# Nanobody replacements against a DUF5615 domain-containing protein

A loop proline, surrounded by binder side chains in the starting model, marks this site on a bacterial DUF5615 domain-containing protein. Beside it lies an alanine-rich helix bearing a glutamate.

Target sequence: MRYYLDEDLSPLAAQTARAHGVDATCSHECGRNGASDDAQLAFAAAEGRVMVTRNARDYCRFTEEFQRLGLPHAGLLLVPPSLPNDAPWRIGLALVQYDRAHPQGMAPYMVDYLRPPTAEK

Starting nanobody (VHH): QVQLQESGGGLVQPGGSLTLSCAASGYTSGILIMGWFRQAPGKENEGVAAITIRYGRTTYADSVKGRFTISRDNAKDTVYLRMNSLKPEDTAIYYCASLSLDPDGKYAPIYWGQGTQVTVSS

This is the structural model for those sequences.
Amino acid sequence: MRYYLDEDLSPLAAQTARAHGVDATCSHECGRNGASDDAQLAFAAAEGRVMVTRNARDYCRFTEEFQRLGLPHAGLLLVPPSLPNDAPWRIGLALVQYDRAHPQGMAPYMVDYLRPPTAEK
Amino acid sequence: QVQLQESGGGLVQPGGSLTLSCAASGYTSGILIMGWFRQAPGKENEGVAAITIRYGRTTYADSVKGRFTISRDNAKDTVYLRMNSLKPEDTAIYYCASLSLDPDGKYAPIYWGQGTQVTVSS
Repeated sequence: MRYYLDEDLSPLAAQTARAHGVDATCSHECGRNGASDDAQLAFAAAEGRVMVTRNARDYCRFTEEFQRLGLPHAGLLLVPPSLPNDAPWRIGLALVQYDRAHPQGMAPYMVDYLRPPTAEK
Repeated sequence: QVQLQESGGGLVQPGGSLTLSCAASGYTSGILIMGWFRQAPGKENEGVAAITIRYGRTTYADSVKGRFTISRDNAKDTVYLRMNSLKPEDTAIYYCASLSLDPDGKYAPIYWGQGTQVTVSS
């Protein structure tokens, strides 16, 4: 799978994931900071990337709207409070763990949570 | 802004084929996704097919899978809906839509065409 991290997540999370062979980028690296949540989701969908965010409320609502309209959507991954922003490499490792656990990818409009990396308890 | 112009609608017999076209103009460099919606008499709008402009990923309503094909020509900023094996229940006004970034990239509004009528009748 390919991933797109929103602006609230550090570029270090995407960099950590890429260092482990996972195709991830972010709003910071794509120059899309300040875009609205629906614009961020639209960009992720158009790129065939799973949207990765901490903002469950807004992105779940937009995911439902995309589904109702039949618009493309590659999946939504939520970052839980157990993966705080002050350890962004752990968010990257959780993404790697998720990617390896899901070789078939996410279904369209699927919503799931990242889990803390097992190796860093 | 994005302007969308549909063409290719008409009257066709059951089992027939039509191809719809939608040409985009204006600020087309921000277009991310284009698609087709339809509204039959007395029914709500339903999404029919959509395509991502850069990578060509497609989605289809279950009612049209295997019969309809969406495609793009990025050089012409145009998408097509090839409709085969048409049924009376496909009778509707078909609207082109685009999900497009504003020039500053802040919002991604949906732009709509004016619609083209497709009638499937004996």

Numbering is sequential along each chain and follows no antibody scheme. All structures and binding effects here are computed, and none has been measured. Each step is compared with the baseline, the best design up to that point.

## Step 1: A50E

Binder Ala50, in CDR2, rests against target Pro72. Replacing it with glutamate is computed to be strongly unfavorable, and the baseline stays. The variant has no reliable pose, possibly because a longer, charged side chain fits poorly against the nonpolar proline ring.

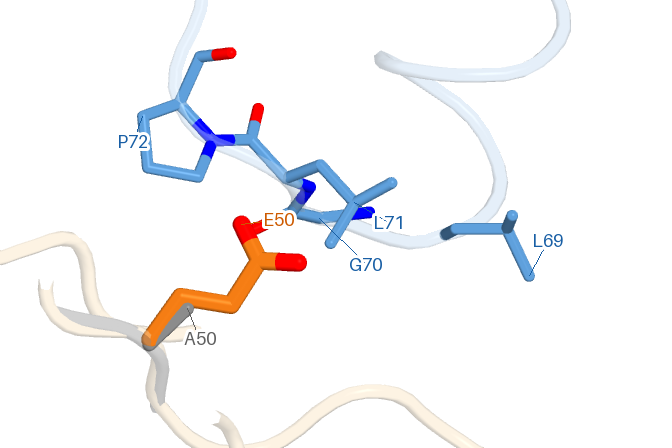
A50E is overlaid on the baseline pose, with the old side chain gray, the new one orange and target Leu69, Gly70, Leu71 and Pro72 blue. In every panel, a dashed line is a polar contact in that particular model; a bond that most other predictions lack is treated as absent in the text.

## Step 2: L32I

In CDR1, binder Leu32 lies on target Ala42 and Ala46. With isoleucine, computed binding goes down sharply, so leucine remains. Both alanines are still contacted, but binder Thr59 loses its hydrogen bond to the target Gly70 backbone, and binder Tyr107 comes off target Ser36. Branching nearer the backbone may shift how the nanobody sits.

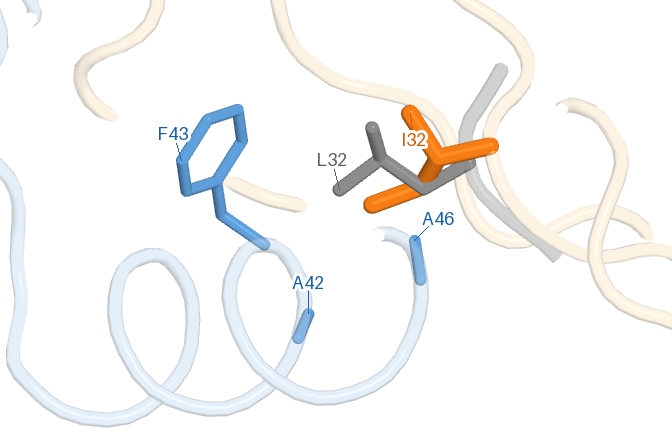
L32I is shown with target Ala42, Phe43 and Ala46.

## Step 3: R54E and A108I

Binder Arg54 (CDR2) forms a salt bridge with target Glu47, while binder Ala108 (CDR3) meets target Ala39. The predicted effect of glutamate and isoleucine, respectively, is strongly negative, and both are dropped. No dependable pose emerges. Repulsion from Glu47 and crowding at Ala39 are both plausible.

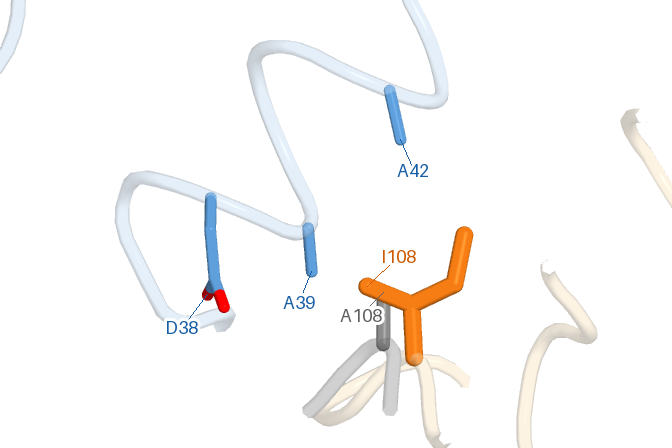
A108I appears beside target Asp38, Ala39 and Ala42.

## Step 4: G105K

Lysine replaces binder Gly105, a CDR3 residue that grazes target Ala35 and Ala39. Computed binding goes far down, and glycine stays. The lysine only brushes target Arg32 and Ala35, so it may sacrifice loop flexibility and bring like charges together for little return.

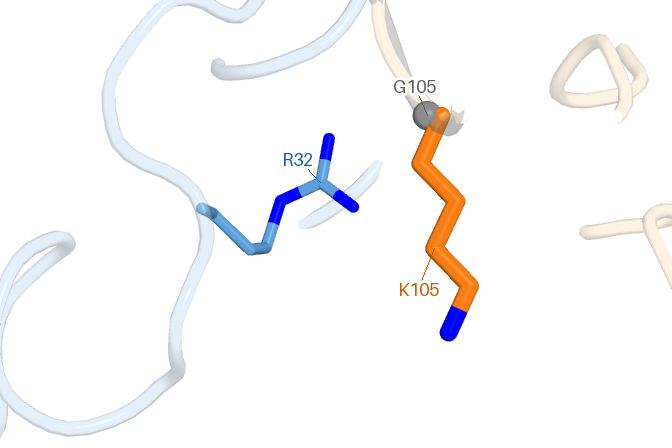
G105K is shown near target Arg32.

## Step 5: R54K

Binder Arg54, the salt-bridge partner of target Glu47, becomes lysine. The predicted effect is positive, and R54K enters the baseline. Lysine keeps the bridge. Its shorter side chain might fit more comfortably, although that contact alone does not explain the gain.

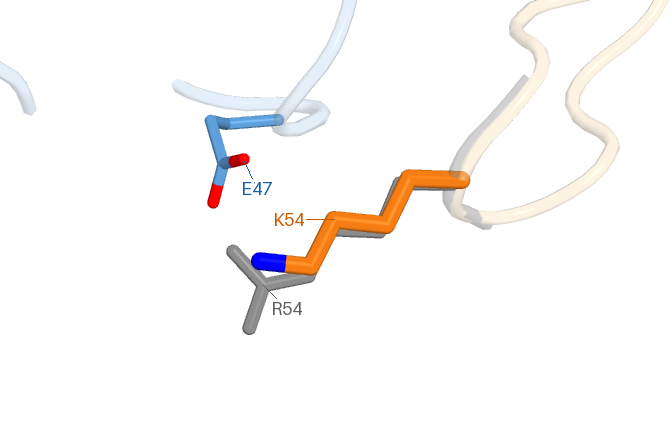
R54K is shown with target Glu47.

## Step 6: L101R and G105S

In this baseline, binder Leu101 leans on target Arg32, and the backbone of binder Gly105 hydrogen-bonds to the same residue. Changing them to arginine and serine is computed to be highly unfavorable, and neither is kept. The pose becomes uncertain. Arg101 may repel the target arginine, or losing glycine may strain CDR3.

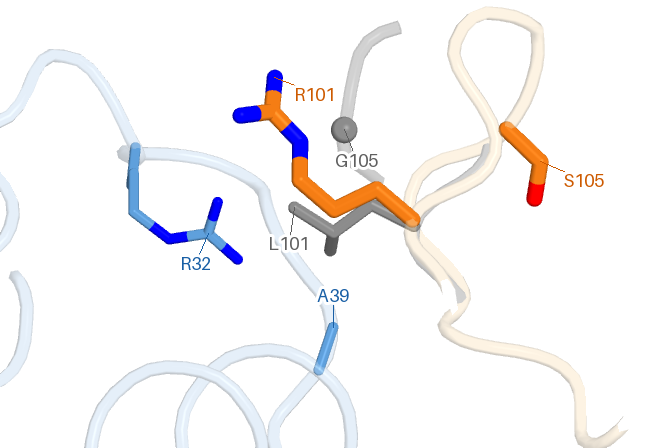
L101R and G105S appear with target Arg32 and Ala39.

## Step 7: K54P

Proline takes the place of binder Lys54, which pairs with target Glu47. Computed binding goes down steeply, so lysine stays. Pro54 has no lasting target contact, and binder Leu101 and Gly105 lose their hold on target Arg32. The missing salt bridge is a likely cost, and proline may also distort CDR2.

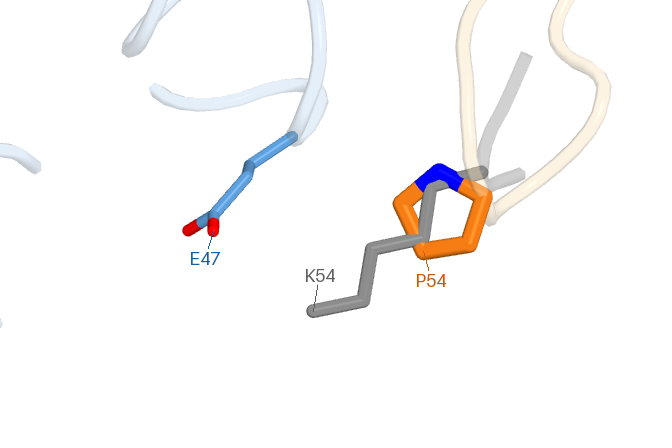
K54P is drawn alongside target Glu47.

## Step 8: L32I

Isoleucine again replaces binder Leu32 over target Ala42 and Ala46, now with Lys54 in the binder. The predicted effect is strongly negative, leaving the baseline unchanged. The alanine contacts persist, and binder Leu99 even gains packing against target Leu71. The contacts do not explain the loss, but its recurrence suggests that leucine's shape matters.

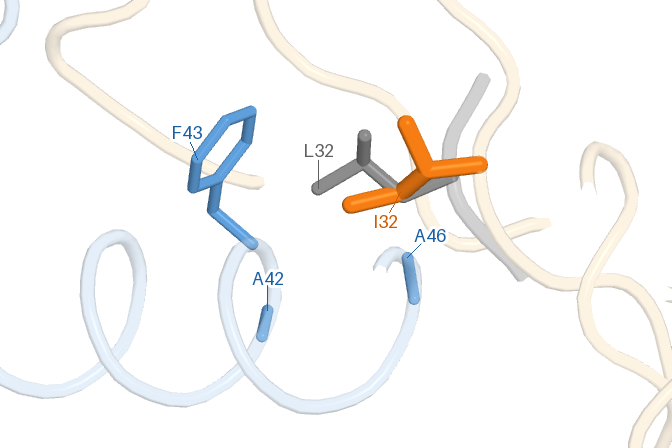
L32I is drawn against target Ala42, Phe43 and Ala46.

## Step 9: A50T, Y55V and L101D

Binder Ala50, Tyr55 and Leu101 sit against target Pro72, Glu47 and Arg32, respectively. Their replacement by threonine, valine and aspartate is computed to be very unfavorable and is discarded. Thr50 and Val55 keep the same partners, and Asp101 forms a salt bridge with target Arg32, which loses its hydrogen bond to binder Gly105. The new bridge may not repay the cost of stripping water from aspartate, though either branched residue could also be responsible.

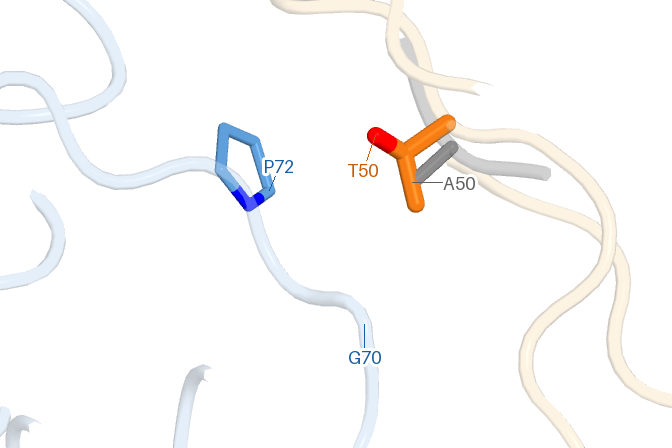
A50T is shown with target Gly70 and Pro72.

## Step 10: I33F

Binder Ile33, a CDR1 residue touching target Pro72, becomes phenylalanine. Computed binding goes down, and isoleucine is retained. The ring reaches target Ala42, Ala45, Ala46 and Leu71 as well as Pro72, and binder Lys54 adds packing against target Glu47. However, binder Thr59 no longer rests on Pro72, suggesting that the extra bulk disturbs the fit around the proline.

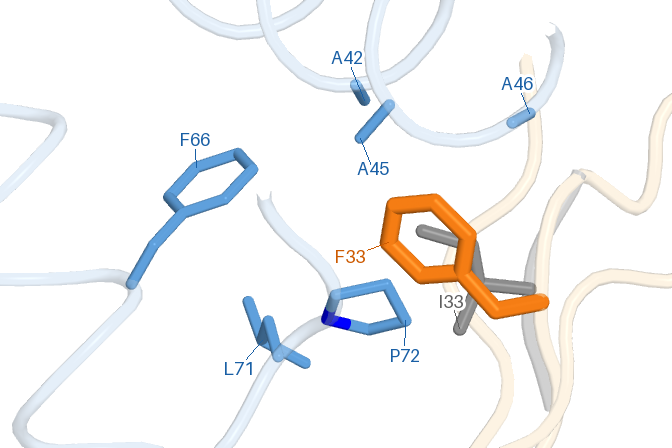
I33F appears among target Ala42, Ala45, Ala46, Phe66, Leu71 and Pro72.

## Step 11: L32Y

Tyrosine replaces binder Leu32, which covers target Ala42 and Ala46. The predicted effect is large and negative, so the baseline holds. The nanobody cannot be placed with confidence. A broad ring with a polar tip may be hard to accommodate against these helix alanines.

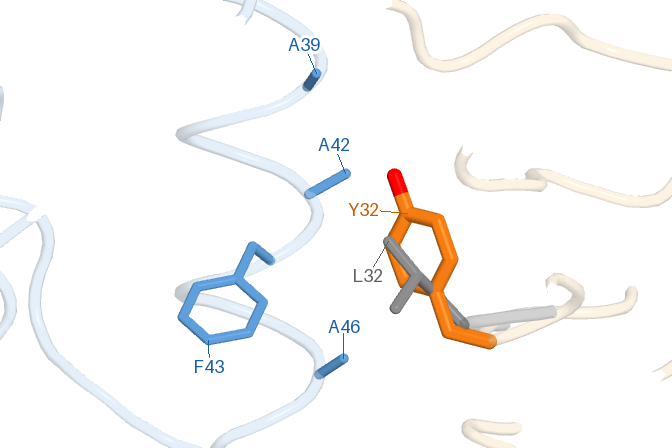
L32Y is shown with target Ala39, Ala42, Phe43 and Ala46.

## Step 12: R57I and K106R

Binder Arg57 (CDR2) lies against target Gly48, and binder Lys106 (CDR3) hydrogen-bonds through its backbone to target Ser36. Introducing isoleucine and arginine, respectively, is computed to be favorable, and both join the baseline. Ile57 only skims target Ala45, Gly48 and Pro72, while Arg106 preserves the backbone bonding. Removing a charge near nonpolar surface may help, but the contacts offer no clear explanation, and neither replacement is tested alone.

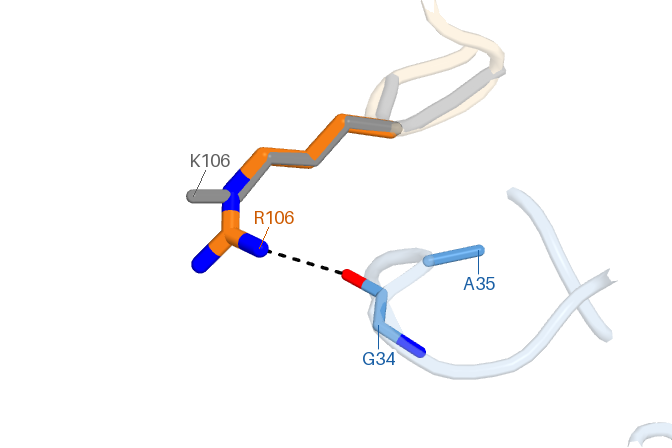
K106R is drawn near target Gly34 and Ala35.

## Step 13: I33L

Binder Ile33, against target Pro72, is exchanged for its isomer leucine. Computed binding goes down by a wide margin, and Ile33 stays. Leucine still touches the proline, so the cause is not evident from the contacts. Together with I33F, this suggests a preference for isoleucine's particular shape.

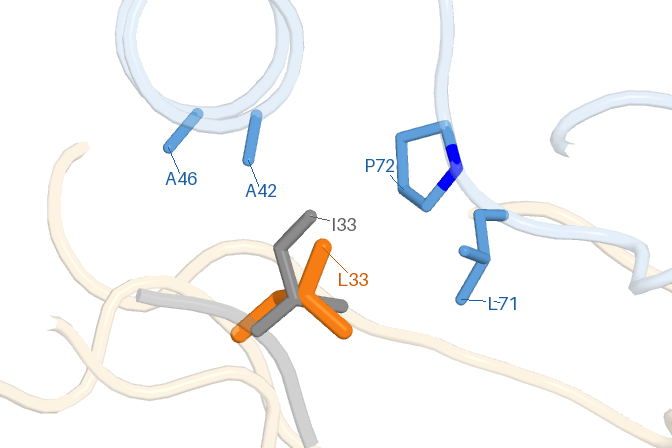
I33L appears with target Ala42, Ala46, Leu71 and Pro72.

## Step 14: K54R, Y55R and P109A

Binder Lys54 forms a salt bridge with target Glu47, and binder Tyr55 rests on that same glutamate. Both become arginine, while binder Pro109, which lacks a persistent target contact, becomes alanine. The predicted effect is positive, and all three carry forward.

Arg54 retains the bridge. Arg55 lies against target Glu47 and hydrogen-bonds to its backbone, and it also contacts target Arg2 despite their like charges. Binder Leu101 gains packing against target Ala39. The new hydrogen bond or a more relaxed CDR3 could contribute, but their shares cannot be separated.

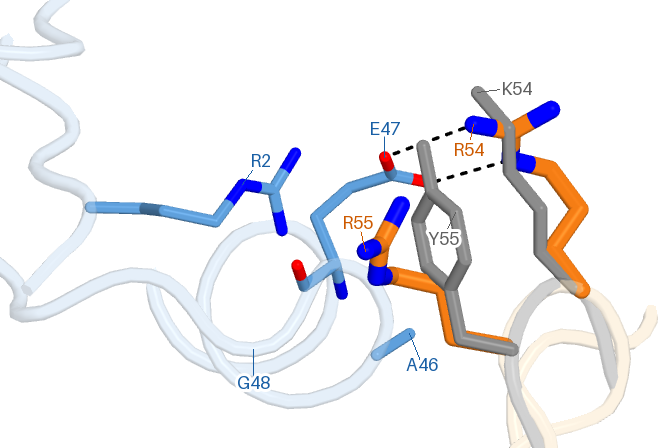
Y55R and K54R are shown with target Arg2, Ala46, Glu47 and Gly48.

## Step 15: T52E, T59M and R106I

Binder Thr52 touches target Ala46 and Pro72. Binder Thr59 also meets Pro72 and hydrogen-bonds to the target Gly70 backbone. Binder Arg106 bonds to the backbone of target Gly34 and, through its own backbone, to target Ser36. Changing these to glutamate, methionine and isoleucine is computed to be strongly unfavorable, and none is kept. No trustworthy pose results. A charge against nonpolar surface or the loss of side-chain hydrogen bonding could be to blame.

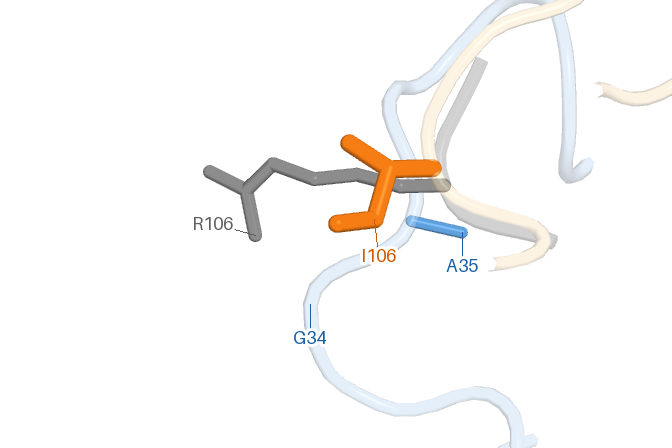
R106I is overlaid on the baseline pose beside target Gly34 and Ala35.

## Step 16: L32R, R54S and I110M

Binder Leu32 covers target Ala42 and Ala46, binder Arg54 pairs with target Glu47, and binder Ile110 lightly touches target Leu69. With arginine, serine and methionine in their places, computed binding goes down, and the baseline stands. The new arginine contacts Ala46 but not Ala42, Ser54 offers Glu47 a hydrogen bond instead of a salt bridge, and Met110 has no stable partner. Binder Ala108 gains contact with target Asp38, probably too little to offset these losses.

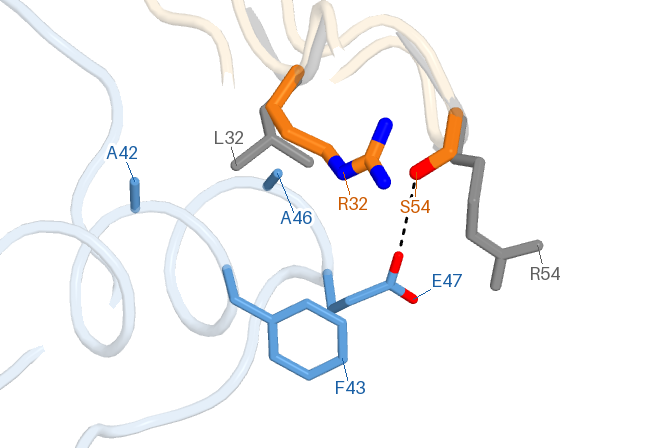
L32R and R54S appear with target Ala42, Phe43, Ala46 and Glu47.

## The resulting design: Y55R, R57I, K106R and P109A

The best design comes from step 14, with position 54 back at its original arginine. Its computed binding is far above that of the start, and its interface is modeled with confidence.

Final sequence: QVQLQESGGGLVQPGGSLTLSCAASGYTSGILIMGWFRQAPGKENEGVAAITIRRGITTYADSVKGRFTISRDNAKDTVYLRMNSLKPEDTAIYYCASLSLDPDGRYAAIYWGQGTQVTVSS

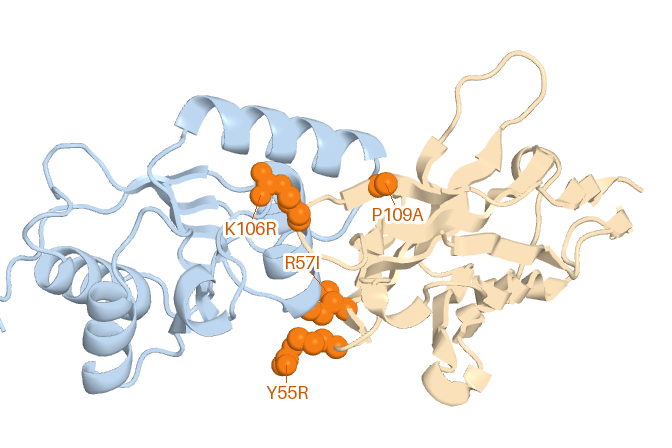
The whole final complex shows the target in pale blue and the binder in pale orange, with side chains that differ from the start as orange spheres.

## What this target wants from a binder

The predictions favor a closely fitted, uncharged center. Binder Leu32 covers target Ala42 and Ala46, while binder Ile33, Ala50, Thr52 and Thr59 surround target Pro72, with Thr59 also bonding to the target Gly70 backbone. Leucine at 32 and isoleucine at 33 are preferred even over their isomers. Binder Phe37 and Leu99, never varied, add hydrophobic contact with target Leu69 and Phe66, respectively.

Near target Glu47, the models favor a positive charge at binder position 54, with lysine ahead in the only direct comparison, and they accommodate arginine at 55. In CDR3, the favored designs keep small residues at 105 and 108, leucine at 101, and backbone hydrogen bonding from 106 to target Ser36.

The predictions argue against added bulk or charge around the target's proline and helix alanines, proline at binder position 54, and replacing binder Gly105. Extra contacts alone are a poor guide, since both a larger ring and a new salt bridge appear in variants with lower computed binding.